The target is a lipocalin-like domain-containing protein: MKHLSCVLLVVLVISCSSDNENEPEYIDNSLLWGSWYRKDTSVDSTVYIFKTDLCTSEYWETWPTTSKVDSYSWTYKLTKDNIILNDKHERPYKLAGNKLSVFENKSTWIEYTKVE

The starting binder is a nanobody, numbered sequentially along the chain: QVQLVESGGGLVQAGGSLRLSCAASGRTDETLGMGWFRQAPGKEREIVGAIVLEGTHKYYADSVRGRVTISRDYAQNTVYLQMNSLKPEDTAVYYCAALDSFDARSFRLPYGYEYWGQGTQVTVSS

Computed backbone of the complex, before any changes:
């Protein structure tokens, strides 16, 4: 009498690519795209401009005439809770309708309004 | 978690030059910019100039524009302030500071800077 061998269950082990468990979960950033404005004082204002992967901060003087006096740009990515600048600098944010709030100086929420 | 140490201050005659250095240590990869500030006796601390560390942007205050240059040595983790054509009104304690703020307005103001050095005295004789 021949013994029937047990059925070999071949478990297909799908080779898991190692996700970097320390990387944030980046999300779609298109809700940020465009320009965001804040009047800082009676004579100056700030604009943030978000493009696909670049954020520009602009500083404007509005008296005696309106002019852009300074600007600079950072790469950015977005997580659920943070804007990540240059792949390492986290900034908590809130986005609700036409309002963007960013947590600055580890102490203060600053609110901006979508331009048009 | 960032330590900043200024050096290169001293006494110089009007029209002379000085180069200040700011050596940074610790978690310097977590800063967005560095600035030089000064405080004369009886005055508020004011910006001299600043740089964005991961770009080419620089700012200089009007009172020093054309007379100072900020540069960085990435290999030595050091920022320099070259000051030329010094005047007696440039006499002050000069501070190096590091910024951890995204805001372009904060880049120009002392309250936007989280880390500060101890300061170095610059004295310009008439």
């Amino acid at each position: 009498m021949k013994h029937l061998s047990c059925v070999l269950l071949v478990v297909l082990v799908i080779s898991c690519s190692s996700d970097n468990e320390n990387e944030p979960e980046y999300i779609d950033n298109s809700l940020l795209w465009g320009s965001w404005y804040r009047k800082d004082t009676s004579v100056d204002s700030t604009v943030y401009i978000f493009k696909t992967d670049l954020c520009t901060s602009e500083y404007w003087e509005t008296w005696p005439t309106t002019s852009k006096v300074d600007s600079y740009s950072w790469t950015y990515k977005l997580t659920k809770d943070n804007i990540i600048l240059n792949d390492k600098h986290e900034r908590p944010y809130k986005l609700a309708g036409n309002k963007l709030s960013v947590f600055e100086n580890k102490s203060t929420w600053i609110e901006y309004t979508k331009v048009e | 978690q960032v330590q900043l140490v200024e050096s290169g201050g001293g006494l110089v005659q009007a029209g002379g030059s000085l180069r200040l250095s700011c050596a940074a240590s610790g978690r310097t990869d977590e800063t967005l910019g560095m600035g030089w500030f000064r405080q004369a006796p009886g005055k508020e601390r004011e910006i001299v100039g600043a740089i964005v560390l991961e770009g080419t942007h620089k700012y200089y205050a009007d009172s020093v524009r054309g007379r100072v240059t900020i540069s960085r040595d990435y290999a030595q983790n050091t920022v320099y302030l070259q000051m030329n054509s010094l005047k007696p009104e440039d006499t002050a304690v000069y501070y190096c500071a590091a910024l951890d703020s995204f805001d372009a307005r904060s880049f120009r103001l002392p309250y936007g800077y989280e880390y500060w050095g101890q300061g170095t005295q610059v004295t310009v004789s008439s």

All structures and effects on binding described here are computed, not measured.

The first variant makes two edits in CDR3, D103→P and E114→D, and is predicted to bind worse than the starting sequence. Binder D103 hydrogen-bonds through the backbone to target Y72, while binder E114 has no steady partner. Proline removes the amide hydrogen and restricts the backbone, which may disturb this stretch of loop, but the variant has no reliable pose in which to check that.

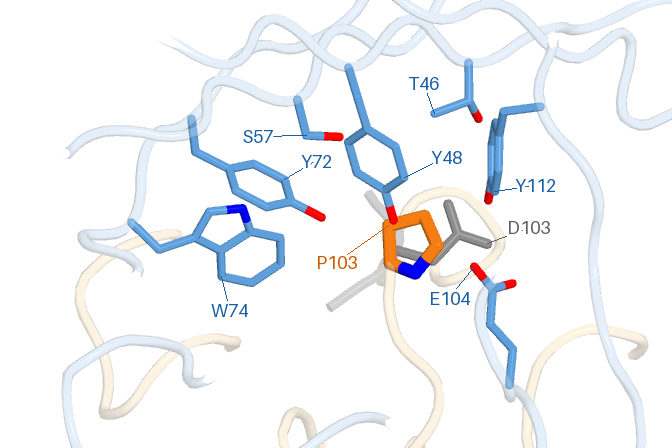
Binder edit D103→P near target Y48, S57 and Y72, with the old side chain gray, the new one orange and target residues blue. Each close-up shows one of several predicted models, with close polar atoms joined by dashes; the text goes by what most predictions agree on, which may be fewer bonds.

With E54→N in CDR2 and F102→N and F107→W in CDR3, the modelled interaction gets much weaker. In the parent sequence, E54 hydrogen-bonds to target N86 and pairs with target K88, F102 nestles among target Y48, C55, W74 and L85, and F107 leans on target Y72. The new contacts are uncertain. A small polar amide in that largely hydrophobic site is the obvious suspect, though the edits cannot be separated.

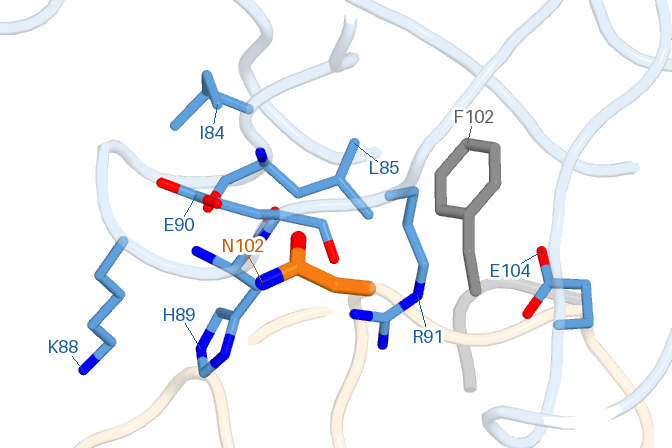
Binder F102→N, laid onto the earlier pose, near target L85, H89, R91 and E104.

Pairing E54→L with S101→T gives a poorer predicted binder. Leucine can make neither of the glutamate's polar links to target N86 and K88. Threonine keeps the hydroxyl of binder S101, which hydrogen-bonds to target E104, but adds a methyl group that needs room. Either could matter, and no dependable pose emerges to decide between them.

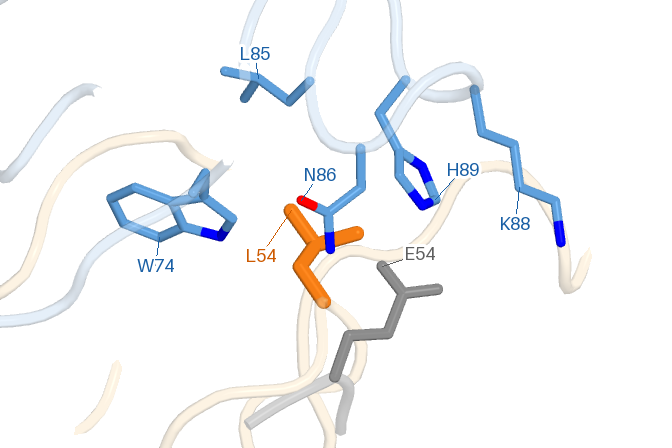
Binder E54→L beside target N86, K88 and H89.

The CDR3 pair R105→N and R108→H is computed to be strongly unfavorable. Both arginines of the parent sequence lie against target Y59, with R105 forming a salt bridge to target D44 and R108 to target D70. The variant cannot be placed with confidence, but shorter, largely uncharged side chains would probably give up both the reach and the charge that suit this acidic surface.

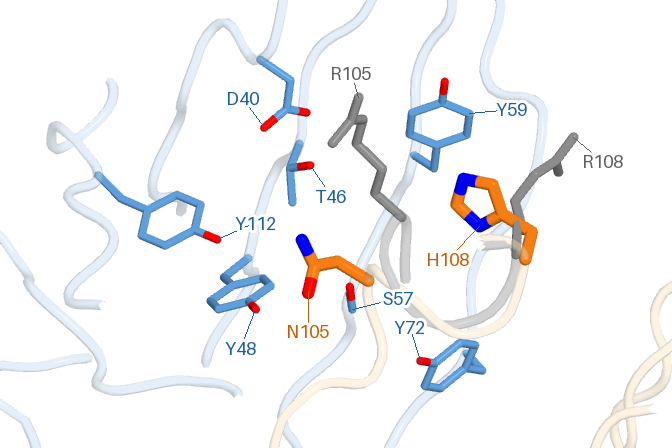
Binder R105→N and R108→H, laid onto the earlier pose, with target D40, S57, Y59 and Y72.

Next come A104→P and Y111→W, which together are predicted to be harmful. Binder A104 sits against target S57 and Y72 and makes a backbone hydrogen bond to that serine, whereas binder Y111 has no consistent contact. Proline might upset the backbone interaction, or tryptophan might alter how CDR3 folds. The variant's pose is too uncertain to say.

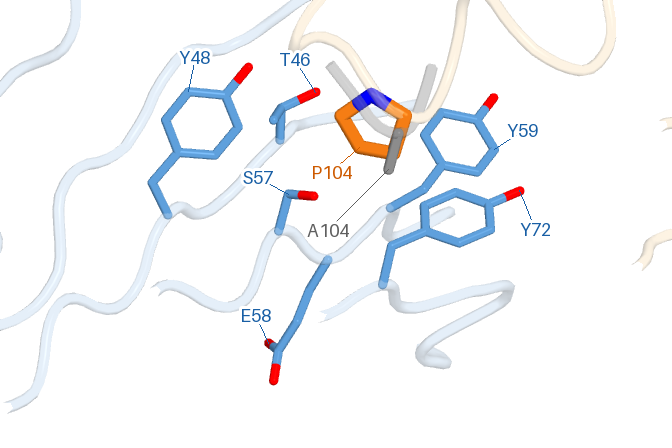
Binder A104→P next to target S57, E58, Y59 and Y72.

A variant carrying V52→L, F102→K and R105→D is predicted to bind much worse. In the parent sequence, V52 of CDR2 rests on target Y72 and W74, and leucine at least preserves its hydrophobic character. The other edits look more disruptive, although no clear pose shows their effect. Lysine brings a charge to the phenylalanine's hydrophobic site, and aspartate puts an acid where arginine meets target D40 and D44.

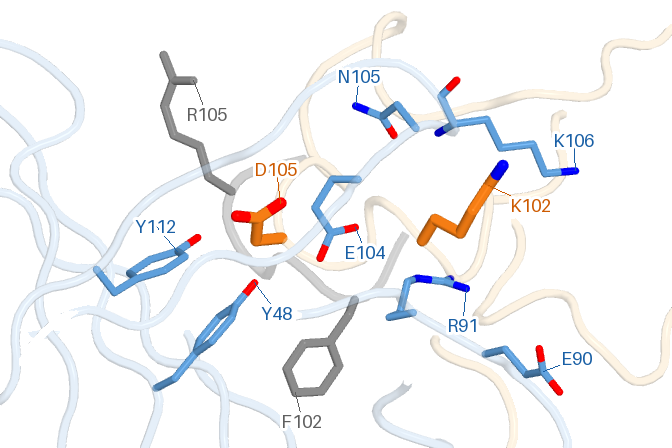
Binder F102→K and R105→D, laid onto the earlier pose, with target Y48, R91, E104 and K106.

The single edit D103→S is computed to be favorable. The aspartate's backbone hydrogen bond to target Y72 gives way to glancing contacts with target Y48, S57 and W74, and binder F102 loses its backbone bond to target E104. These contacts do not explain the gain. Perhaps a small neutral residue is easier to shield from water here than a carboxylate, without the backbone restraint of proline. This variant becomes the parent sequence.

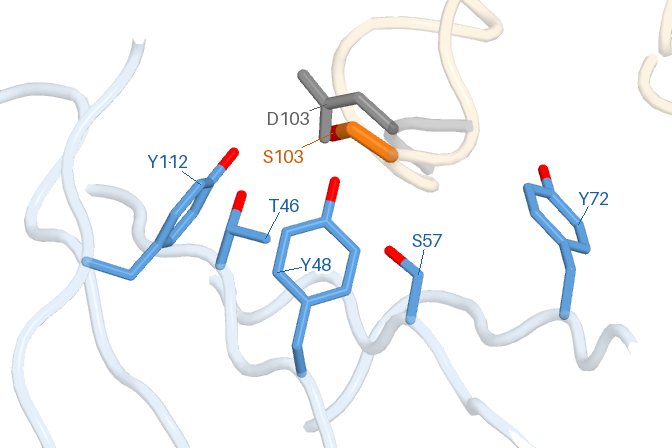
Binder D103→S among target T46, Y48, S57 and Y72.

On that background, S103→R, Y113→F and Y115→F make the modelled interaction much weaker. Binder S103 only brushes the target's strands, and binder Y115 grazes target K106, while binder Y113 has no steady contact. The tyrosines each lose just a hydroxyl, so crowding by the long arginine seems the likelier cause, though there is no trustworthy pose to confirm it.

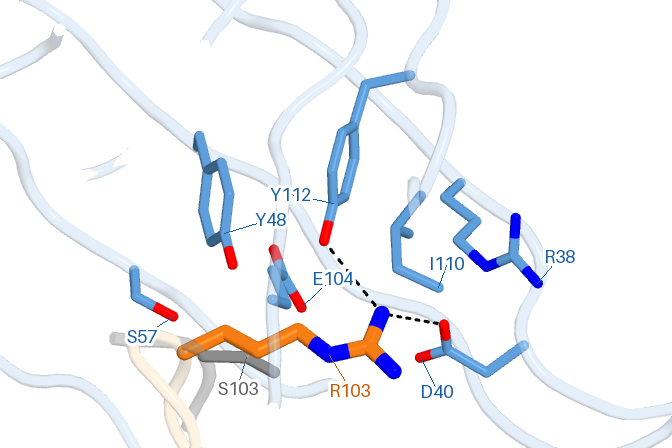
Binder S103→R with target R38, D40, Y48 and E104.

Exchanging two acids, E30→D in CDR1 and D100→E in CDR3, gives a much better predicted binder. Where binder E30 hardly reaches target H89, D30 hydrogen-bonds to it and forms salt bridges with target R91 and K106. Binder E100 keeps the backbone hydrogen bond to target R91 but gives up the salt bridge.

Elsewhere, binder E54, S101 and A104 gain packing against target H89, N105 and E58 respectively, and binder E114 loses a salt bridge to target K106. The shorter acid in CDR1 appears well placed for this basic patch, but the credit belongs to the pair, and both edits are carried forward.

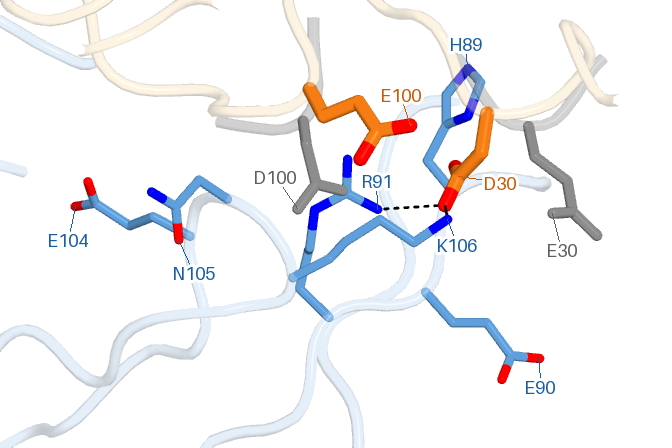
Binder E30→D and D100→E around target H89, R91 and K106.

The combination of V52→L, Y111→G and E114→D is predicted to be very harmful. In the parent sequence, V52 touches target Y72, E114 skims target N105 and S107, and Y111 makes no lasting contact. So little direct contact hardly explains so large a loss, and the variant's placement is unresolved. One possibility is that glycine removes a ring that supports the shape of CDR3.

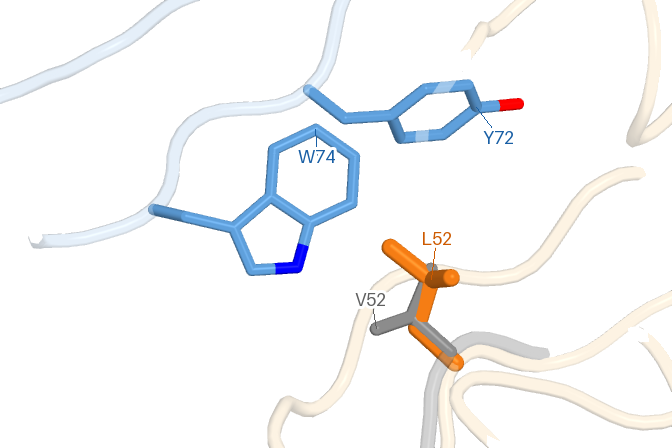
Binder V52→L beside target Y72 and W74.

With L32→F, E54→D and F107→Y, the nanobody is predicted to bind much worse. Binder L32 in CDR1 fits against target W74 and H89, binder E54 engages target N86, K88 and H89, and binder F107 now just brushes target D70. A rigid ring may not fit the leucine's space, or the added hydroxyl may be awkward, but without a settled pose the cause stays open.

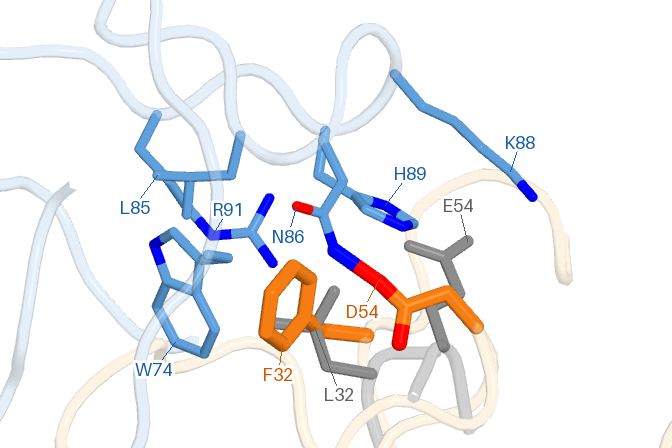
Binder L32→F and E54→D near target W74, N86, K88 and H89.

Taken together, D30→Y, L32→I and Y59→L are computed to be strongly unfavorable. Binder Y30 lies against target K106 and makes a backbone hydrogen bond to target R91, but the aspartate's salt bridges and its bond to target H89 are gone. Binder I32 keeps target H89 and loses target W74, while binder position 59 grazes target D70 either way.

CDR2 also rearranges its contacts: binder L53 settles on target Y72 and W74, as binder V52 leaves target Y72 and binder E54 loses its bond to target N86. The new contacts apparently fail to make up for the lost ones.

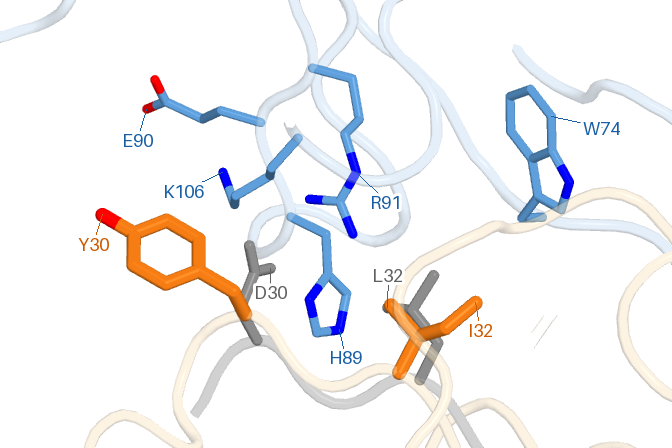
Binder D30→Y and L32→I with target W74, H89, R91 and K106.

Introducing E54→W and A104→L yields a far poorer predicted binder. Tryptophan cannot replace the glutamate's salt bridge to target K88, and leucine needs more room than the alanine that tucks against target S57 and E58. The new contacts cannot be read reliably, but both edits add bulk where smaller residues seem to fit.

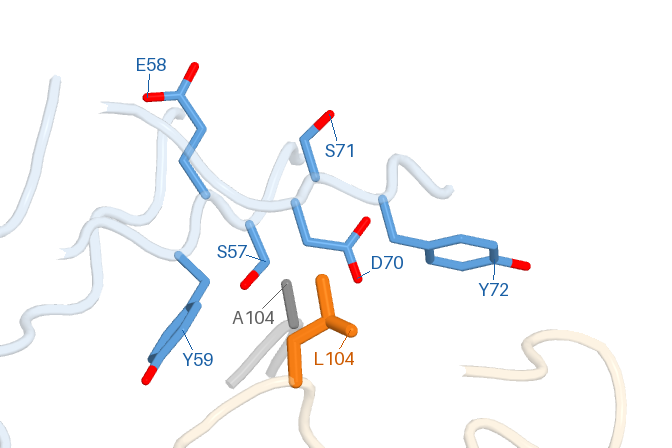
Binder A104→L next to target S57, E58, Y59 and Y72.

When V52→L, E54→D and E114→D are made together, the modelled interaction gets stronger. Binder L52 spans target Y72 and W74, where valine reaches only the tyrosine. Binder D54 keeps the hydrogen bond to target N86 but lets go of target K88 and H89, and binder D114 stays peripheral. Binder R108 gains packing on target D70, while binder D30 trades its polar links to target H89 and K106 for a backbone bond to target R91.

Better coverage of the aromatic pair may outweigh the losses, though no edit is isolated. All three enter the parent sequence. Each has appeared in a losing variant, which suggests that companions such as Y111→G were the trouble there.

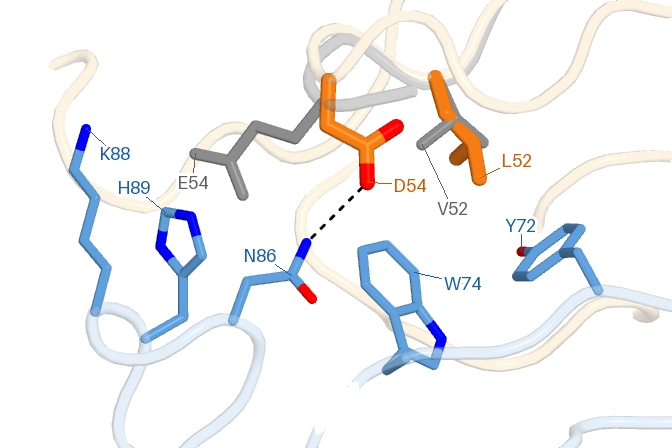
Binder V52→L and E54→D with target Y72, W74, N86 and K88.

The edits F102→V and G112→A are predicted to be very harmful. In the parent sequence, F102 is surrounded by target Y48, W74, L85, R91, V102 and E104, whereas G112 merely skims target N105. The variant finds no convincing pose. Valine is hydrophobic but probably too small for the pocket, and losing the glycine could also strain the loop.

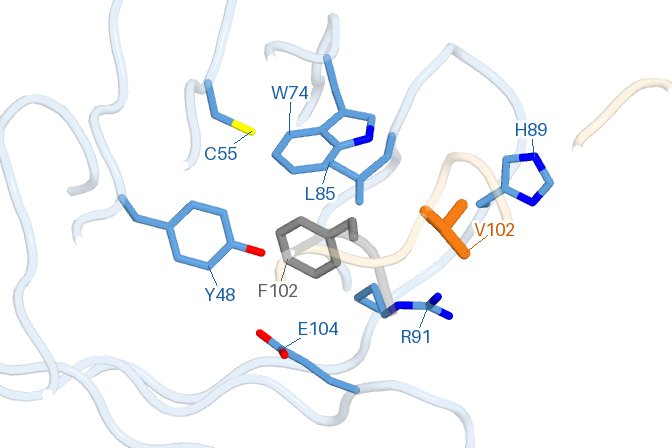
Binder F102→V among target Y48, W74, L85 and R91.

On its own, A104→N is computed to be strongly unfavorable. The binder's alanine lies close against target S57, E58 and Y72, with a backbone hydrogen bond to the serine. Although the asparagine's contacts are uncertain, the loss here belongs to one edit. Along with the proline and leucine variants, it suggests a site with little room beyond a methyl group.

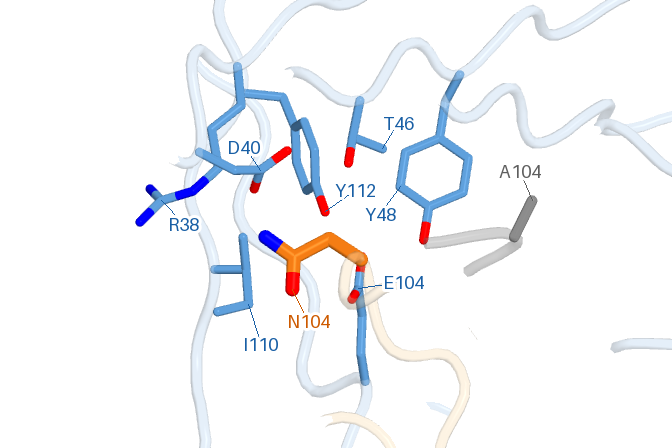
Binder A104→N, laid onto the earlier pose, with target R38, D40, T46 and Y48.

The variant with R108→K is predicted to bind much worse. Binder R108 rests on target Y59, forms a salt bridge with target D70 and hydrogen-bonds to the backbone of target V69. Lysine keeps the charge yet yields no well-defined pose. Presumably the flat guanidinium group matters, since it can pack and donate hydrogen bonds in several directions at once.

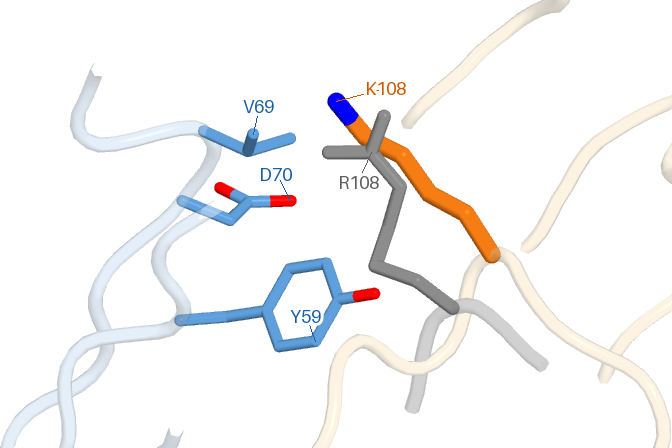
Binder R108→K beside target Y59, V69 and D70.

Combining F102→L, A104→W and R105→F makes the modelled interaction much weaker. Leucine offers less surface to the pocket around target Y48 and W74, tryptophan is very large for the site on target S57, and phenylalanine cannot form the arginine's salt bridges to target D40 and D44. With the pose undetermined, any of these could be responsible.

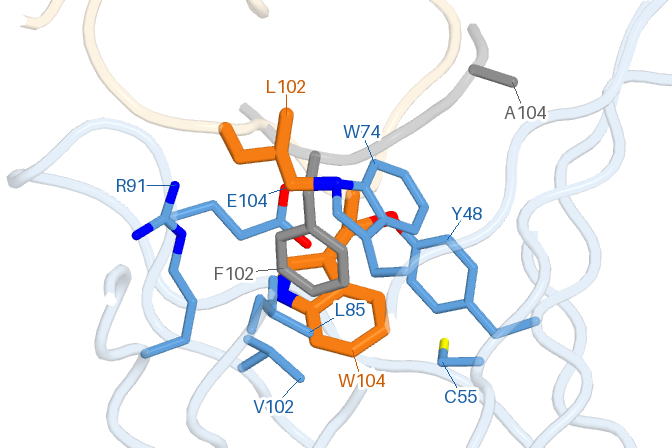
Binder F102→L and A104→W with target Y48, W74, L85 and E104.

The best design overall carries E30→D, V52→L, E54→D, D100→E, D103→S and E114→D. It is predicted to bind far better than the start, with a confidently modelled interface.

Its sequence is: QVQLVESGGGLVQAGGSLRLSCAASGRTDDTLGMGWFRQAPGKEREIVGAILLDGTHKYYADSVRGRVTISRDYAQNTVYLQMNSLKPEDTAVYYCAALESFSARSFRLPYGYDYWGQGTQVTVSS

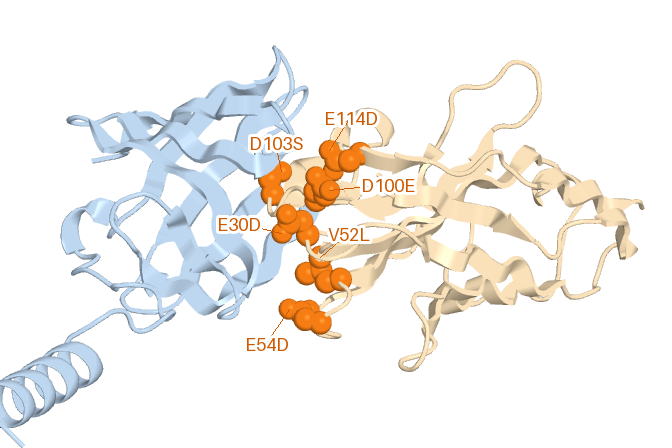
The whole final complex, with the target pale blue, the binder pale orange and side chains that differ from the start as orange spheres.

Against this target, the predictions favor a binder anchored by CDR3. Binder F102 fills the pocket lined by target Y48, W74 and L85, and every variant that replaces it fares much worse, though always alongside other edits. Small residues are favored next to it, with binder S103 and A104 making backbone hydrogen bonds to target Y72 and S57 in the final model. Arginines at binder positions 105 and 108 suit the acidic surface of target D40, D44 and D70, and at 108 even lysine is a poor substitute.

Around that core, the predictions favor binder D30 and E100 together at target R91, leucines at binder positions 32 and 52 against target W74 and its neighbours, and a hydrogen-bonding residue such as aspartate at binder position 54 facing target N86. They argue against bulk or proline at binder positions 103 and 104, against removing the charges at 30, 105 and 108, and, more tentatively, against replacing binder Y111, which may support the loop without steadily touching the target.